The target is a 4'-phosphopantetheinyl transferase superfamily protein from Erysipelotrichaceae.

Target sequence: MRDFAIRWFGHGPEASYAALAPCFQQRVNRYTHPQARQQSIEAYTLLQTLLTRHAIPLQPLRLLPSGKWTMGPWFVSLTHCATGAAALISTRNDSIDMEPVRPLSWKRVEKTLSAAERHALANSSRPEAAFMTFWTRKEAYIKQKSEAGDVSYRAIDTLAWAGRATSWESHGTIVTVLEEIETCDA

Starting binder sequence: MLKELIKLYEEFKDREEFSVRFSRFLKKVKKIKDDDDDDDDEIEKKIDDAFEIFLFEWELKMENR

Backbone model:
Amino acid sequence: MRDFAIRWFGHGPEASYAALAPCFQQRVNRYTHPQARQQSIEAYTLLQTLLTRHAIPLQPLRLLPSGKWTMGPWFVSLTHCATGAAALISTRNDSIDMEPVRPLSWKRVEKTLSAAERHALANSSRPEAAFMTFWTRKEAYIKQKSEAGDVSYRAIDTLAWAGRATSWESHGTIVTVLEEIETCDA
Amino acid sequence: MLKELIKLYEEFKDREEFSVRFSRFLKKVKKIKDDDDDDDDEIEKKIDDAFEIFLFEWELKMENR
Repeated sequence: MRDFAIRWFGHGPEASYAALAPCFQQRVNRYTHPQARQQSIEAYTLLQTLLTRHAIPLQPLRLLPSGKWTMGPWFVSLTHCATGAAALISTRNDSIDMEPVRPLSWKRVEKTLSAAERHALANSSRPEAAFMTFWTRKEAYIKQKSEAGDVSYRAIDTLAWAGRATSWESHGTIVTVLEEIETCDA
Repeated sequence: MLKELIKLYEEFKDREEFSVRFSRFLKKVKKIKDDDDDDDDEIEKKIDDAFEIFLFEWELKMENR
């Protein structure tokens, strides 16, 4: 089973800190910047919605040795940015990431891409969106692996496993949902 | 690079998303320095590249707050 929820920011009331379960309040409290804190409140509120939707009992979030967040037998992935927040729950080590489409810094962008990705980007009619598709897929992959010191963005060839990723653009933002990738398939 | 890195650390060290990415950058620098196959110039270039990627990562997160 896998499900996710997304909230786009704009109109309507912000999610309430007070409505979060205490264990989620503790996680939100780690953010000191007000905007990032509110985005985190929104992400945890979406997680609570998913728990209710599937009648899943609230349990402590735990960090596996791999660095992935779990809640009992469930894998959990959270993401947020200026335009929205998202939460994912799954029986597999799936992940979600989101980032607004923005202007490219060619010097920096080139360094993050595989040869195949650089070729695809050079031939794209929408290079900013294409880049952010690759980028959110790399970030979603890293969330599954969690060995921060071993990350090389250029070595992560997202085209090699594009069939396991679903990416789309909404509200000027790329959202990526990634199925679990085995380490040797990267 | 060192002055810029210290400034970023002092400004953002209390933010979780900065701490995660800063730690990742430092681990990458350590691996680059431990590579016996590279001369000093190649090591410096690789560290500069890693720093530019770290700046890009953090710029994305600053704009997304």

All structures and effects on binding described here are a model's predictions, plausible but not measured.

The mutant carrying Lys28Arg and Leu60Glu is predicted to impair binding relative to the starting design. Neither sequence settles into a reliable position on the target, so contacts cannot explain the difference. The starting design remains the incumbent.

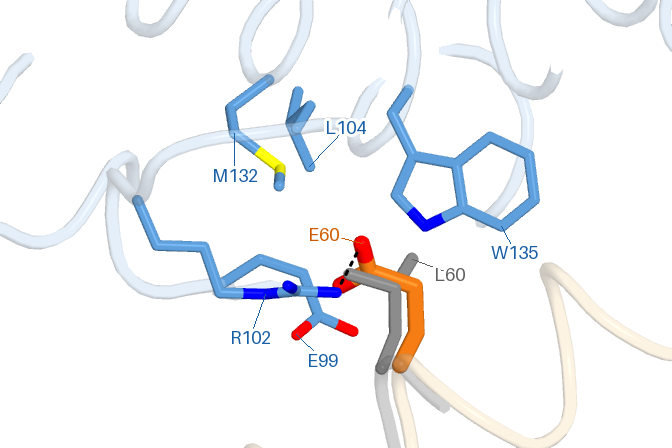
Leu60Glu with target Glu99, Arg102 and Trp135, showing the old side chain in gray, the new one in orange and target residues in blue. Here and below, any dashes link polar atoms that lie close in one sampled model; the discussion ignores those that don't recur across predictions.

Glu17Tyr with Arg65His leaves predicted binding about the same. The new tyrosine finds no lasting partner, and the histidine only grazes target His33, Gln35 and Ala36. Neither mutation is kept.

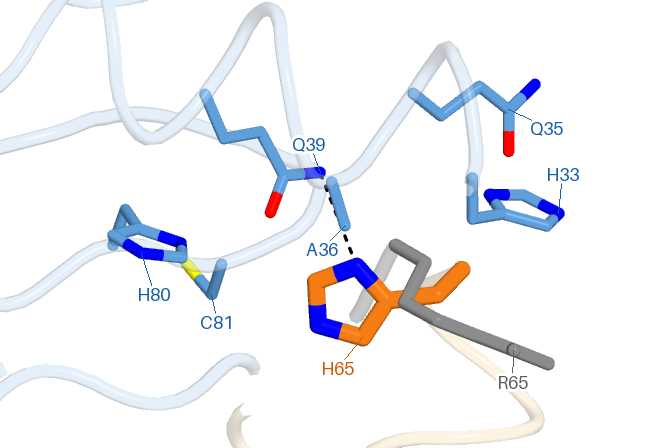
Arg65His with target His33, Gln35 and Ala36.

Glu57Gly, in the binder's third helix, is predicted to improve binding greatly. The design now adopts a defined pose, with Gly57 just brushing target Trp135. Because glycine adds almost no contact, the benefit probably comes from removing the glutamate, whose length and charge may keep the helix from lying close to this aromatic surface. This mutant becomes the incumbent.

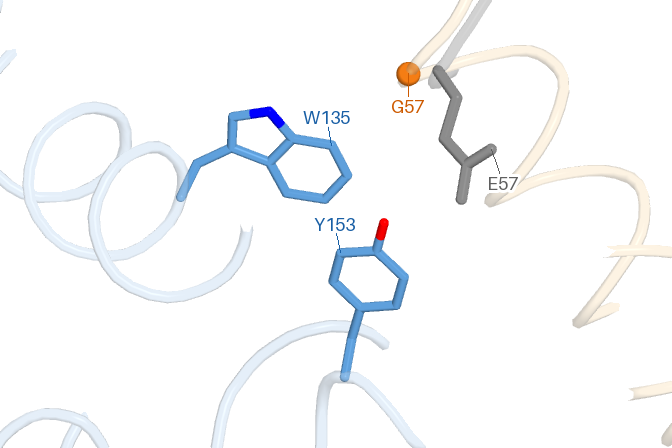
Glu57Gly with target Trp135 and Tyr153.

Phe12Gln with Val20Leu comes out far behind in the prediction. Binder position 12 has no persistent target contact in either form. In the second helix, Val20 rests against target Leu63 and Gly67, whereas leucine reaches only Gly67. Binder Glu16 also loses its hydrogen bond to target Tyr44, and binder Lys61 its links to target Asp97 and Met98. Leucine may fit poorly, or losing the phenylalanine may loosen the binder's own fold. Both mutations are dropped.

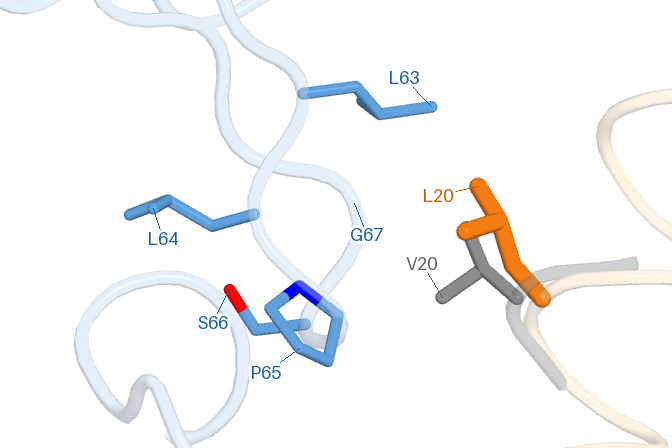
Val20Leu with target Leu63 and Gly67.

A large impairment of binding is predicted for Val20Pro with Ile53Val. Proline gives up the contacts of binder position 20 with target Leu63 and Gly67. In the third helix, the shorter Val53 retains target Thr112 and Tyr153 but no longer reaches Lys111. Binder Glu16 moves from target Tyr44 and Trp69 to Arg30. Proline lacks the backbone amide hydrogen that a helix uses, making it a plausible cause, although the mutations are not separated. The incumbent stands.

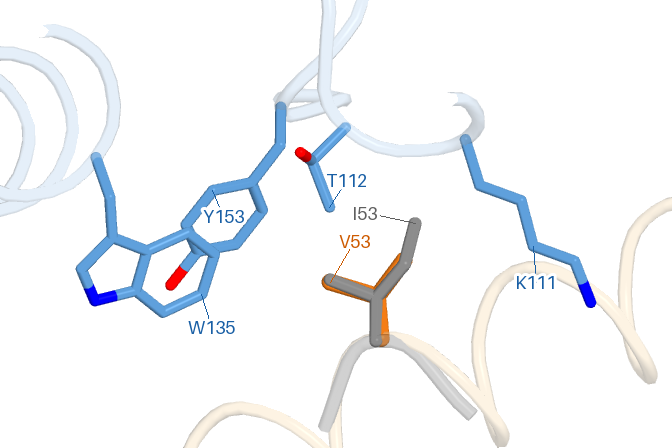
Ile53Val with target Lys111, Thr112 and Tyr153.

Arg15Asp with Ile53Val comes out ahead in the prediction. In the binder loop before the second helix, Arg15 lies against target His33 and hydrogen-bonds to it, while aspartate bonds to Thr32 instead. Val53 again touches target Thr112 and Tyr153. Binder Glu16 shifts to target Arg30 and Tyr31, and binder Glu17 no longer sits close to the like charge of target Glu139. An acidic loop may suit the surface around target Arg27 and Arg30. The result also points toward proline as the problem in the previous mutant, but does not apportion the present gain. Both mutations join Gly57 in the new incumbent.

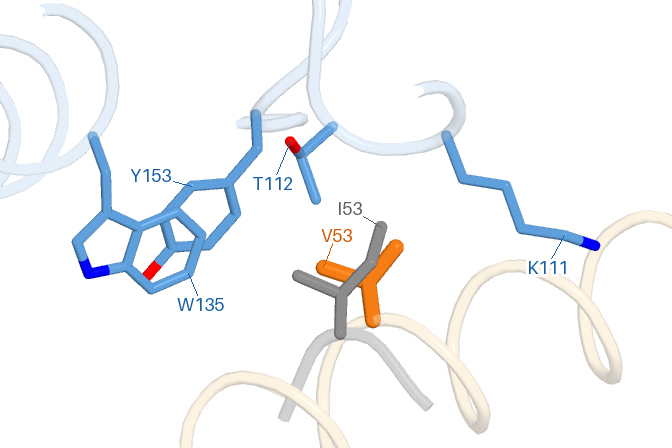
Ile53Val with target Thr112, Trp135 and Tyr153.

Combining Glu52Asp and Phe56Gly, both in the third helix, is predicted to impair binding severely. Asp52 preserves the salt bridge to target Lys111 but loses the glutamate's close fit against it. Phe56 fills a largely hydrophobic patch formed by target Arg108, Val109, Phe131 and Trp135, which glycine leaves vacant. That vacancy is the likelier cause, and a second glycine beside Gly57 may also weaken the helix. Neither mutation is carried forward.

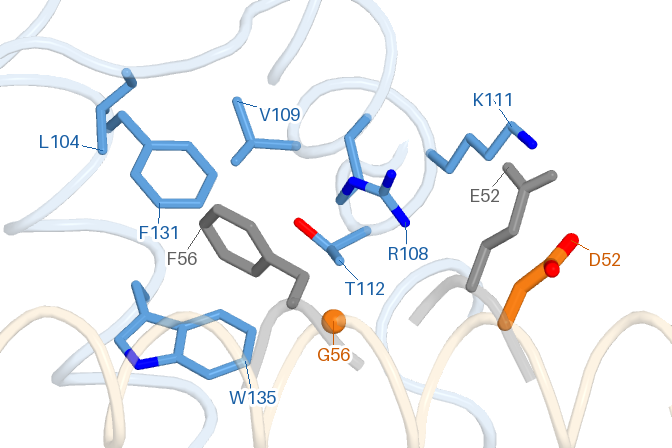
Phe56Gly and Glu52Asp with target Arg108, Val109, Lys111, Phe131 and Trp135.

With Leu5Val and Lys27Arg, the prediction is essentially level with the incumbent. Binder position 5, in the first helix, stays clear of the target. Lys27, in the second, leans on target Gly149, whereas arginine skims Ser146, Gly149 and Asp150. This contact appears to tolerate either long basic side chain. The incumbent is retained.

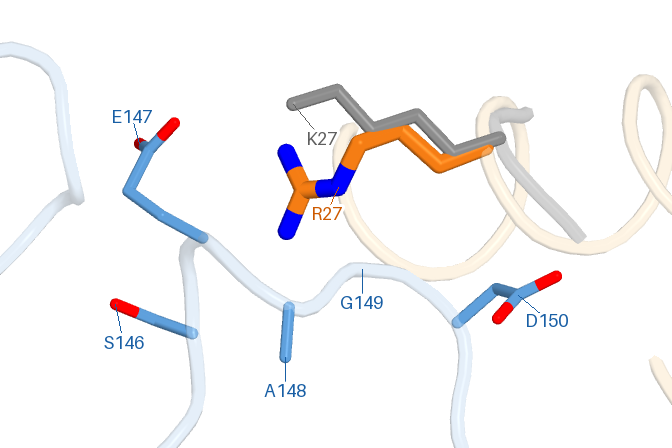
Lys27Arg with target Ser146, Gly149 and Asp150.

Val53Ile with Arg65Ser falls behind in the prediction. Isoleucine regains contact with target Lys111, but serine at the binder's C-terminus abandons the arginine's contacts with target His33 and Ala36. Neighboring binder Asn64 also loses its hydrogen bonds to target Ala82 and Glu99. A loosened terminus could account for the result, though a cost from isoleucine cannot be excluded. Val53 and Arg65 stay.

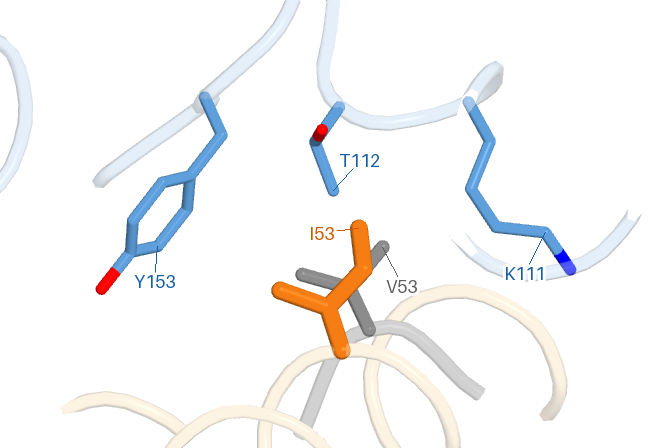
Val53Ile with target Lys111, Thr112 and Tyr153.

Glu17Asp has no appreciable predicted effect on binding. Both acids, in the second helix, lie against target Tyr31, and aspartate adds a hydrogen bond to it. Meanwhile, the bonds from binder Asp15 to target Thr32 and from binder Lys28 to target Gly149 disappear. The changes may offset one another, or these bonds may simply contribute little. Glu17 is kept.

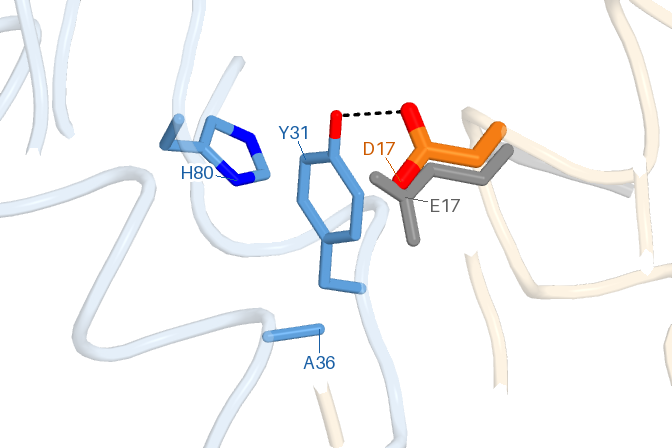
Glu17Asp with target Tyr31, Ala36 and His80.

On its own, Glu59Tyr is predicted to impair binding sharply. The glutamate, in the third helix, forms a salt bridge with target Arg108, whereas tyrosine makes only glancing contact with target Arg102. Binder Asn64 also loses its hydrogen bond to the backbone of target Ala82. This basic part of the target appears to need a complementary charge more than aromatic bulk, and the mutation is discarded.

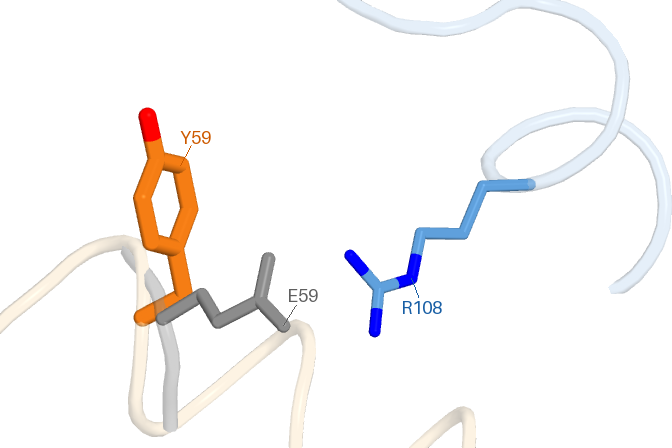
Glu59Tyr with target Arg108.

The Glu16Leu and Phe56Leu mutant comes out behind the incumbent in the prediction. Leu16 still touches target Arg30 and Tyr31, but lacks the glutamate's salt bridges to Arg27 and Arg30 and its backbone hydrogen bond with Arg30. Leu56 keeps contact with target Arg108 while losing Val109, Phe131 and Trp135. Either loss could be responsible, although both the leucine and glycine results are consistent with position 56 needing a broad ring. Neither mutation is adopted.

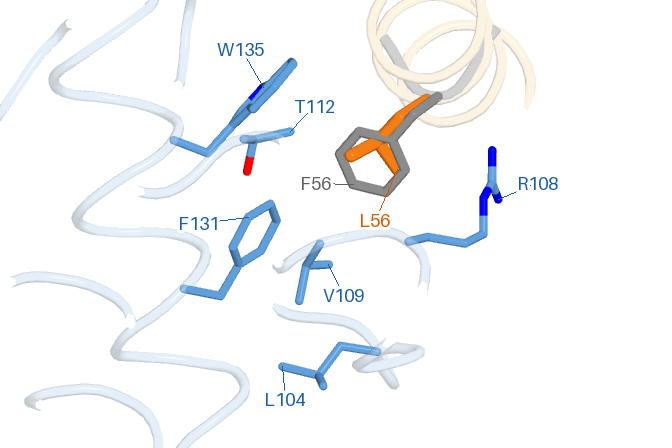
Phe56Leu with target Arg108, Val109, Phe131 and Trp135.

Gly57Arg is predicted to impair binding. Where glycine hardly meets target Trp135, arginine lies against Trp135 and Tyr153, hydrogen-bonds to Tyr153 and forms a salt bridge with Glu139. However, the binder shifts, and its Glu16 loses the salt bridge to target Arg27 and the backbone bond with Arg30. Since glutamate also trails glycine here, a long side chain of either charge seems to disturb the overall fit, however attractive its local contacts. Gly57 remains.

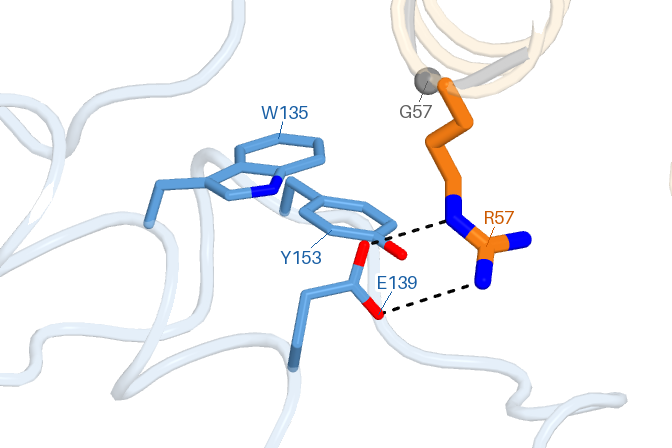
Gly57Arg with target Trp135, Glu139 and Tyr153.

For Arg24Met with Lys27Tyr, both in the second helix, the prediction is again impaired binding. Arg24 forms a salt bridge with target Glu139, hydrogen-bonds to Tyr153 and rests on Ile142. Methionine keeps Ile142 and adds Ala148 and Val151, but supplies neither polar interaction. Tyr27 extends the lysine's contact with target Gly149 to Asp150, while binder Glu16 loosens its hold on target Arg30. The added nonpolar contact apparently does not repay these losses, and the incumbent is unchanged.

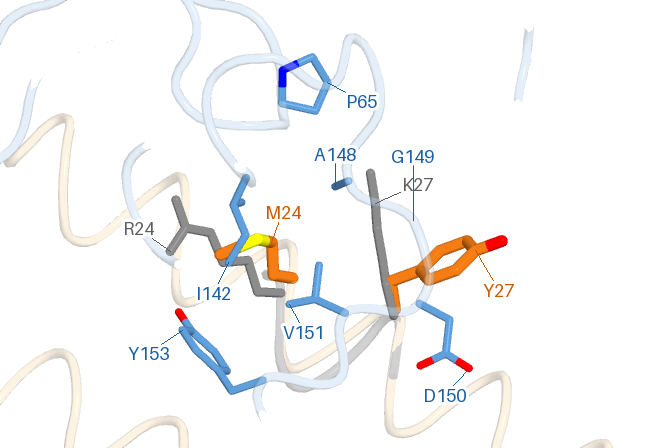
Arg24Met and Lys27Tyr with target Ile142, Ala148, Gly149, Asp150, Val151 and Tyr153.

Asp14Gln with Arg24Leu comes out behind in the prediction. Binder loop position 14 only brushes target Arg30 and Thr32 in either form. Leu24 loses the arginine's bonds to target Glu139 and Tyr153 and scarcely reaches Ile142. Together with the methionine result, this suggests that position 24 benefits from arginine's charged tip, although neither mutant isolates it. Both mutations are rejected.

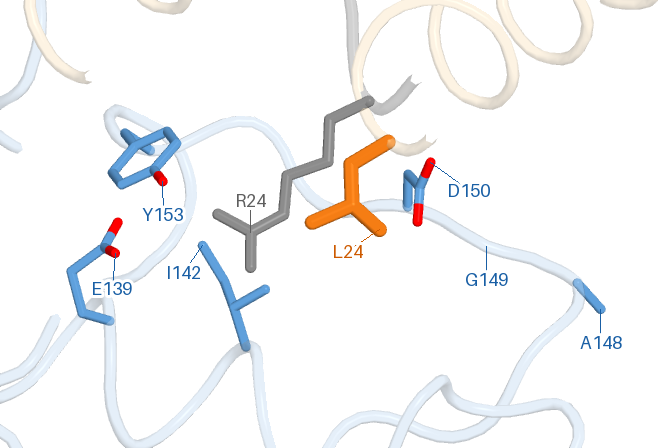
Arg24Leu with target Glu139, Ile142 and Tyr153.

The best design overall carries Arg15Asp, Ile53Val and Glu57Gly. It has a confidently modelled interface and comes out far ahead of the starting design in the prediction.

Final binder sequence: MLKELIKLYEEFKDDEEFSVRFSRFLKKVKKIKDDDDDDDDEIEKKIDDAFEVFLFGWELKMENR

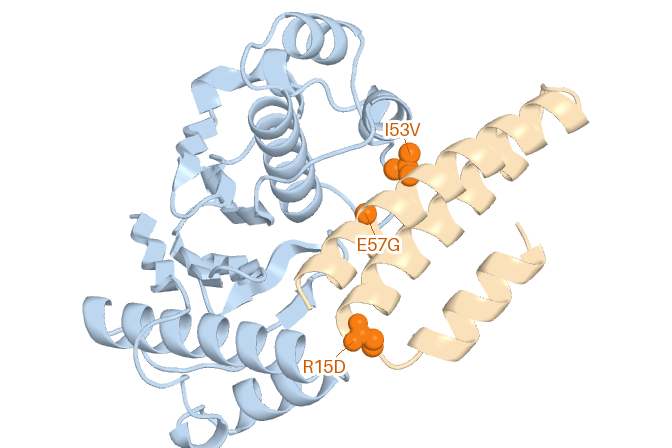
The final complex, with the target in pale blue, the binder in pale orange and side chains that differ from the start as orange spheres.

Against this target, the predictions favor a binder whose second and third helices combine close hydrophobic fit with matched charges. The best-supported features, each tested alone, are a minimal residue at binder position 57 beside target Trp135 and an acid at 59 facing target Arg108. Paired mutations support an aromatic ring at 56 over target Val109, Phe131 and Trp135, arginine at 24 toward target Glu139 and Tyr153, and an acid at 16 toward target Arg27 and Arg30. Binder Asp15 and Val53 are favored together, and Arg65 may help secure the terminus near target His33.

In the model, binder Asp49 and Glu52 also pair with target Lys111, Arg21 with target Glu139, Lys61 with target Glu99, and Glu63 with target Arg102. Binder Leu60 covers target Trp135, and binder Asn64 bonds to target Ala82 and Glu99. Conservative substitutions at binder positions 5, 17 and 27 appear tolerated. The predictions disfavor long charged side chains at 57, smaller residues at 56, and uncharged replacements at 16, 24 or 59. Proline or leucine at 20 also appears best avoided, though neither is tested alone.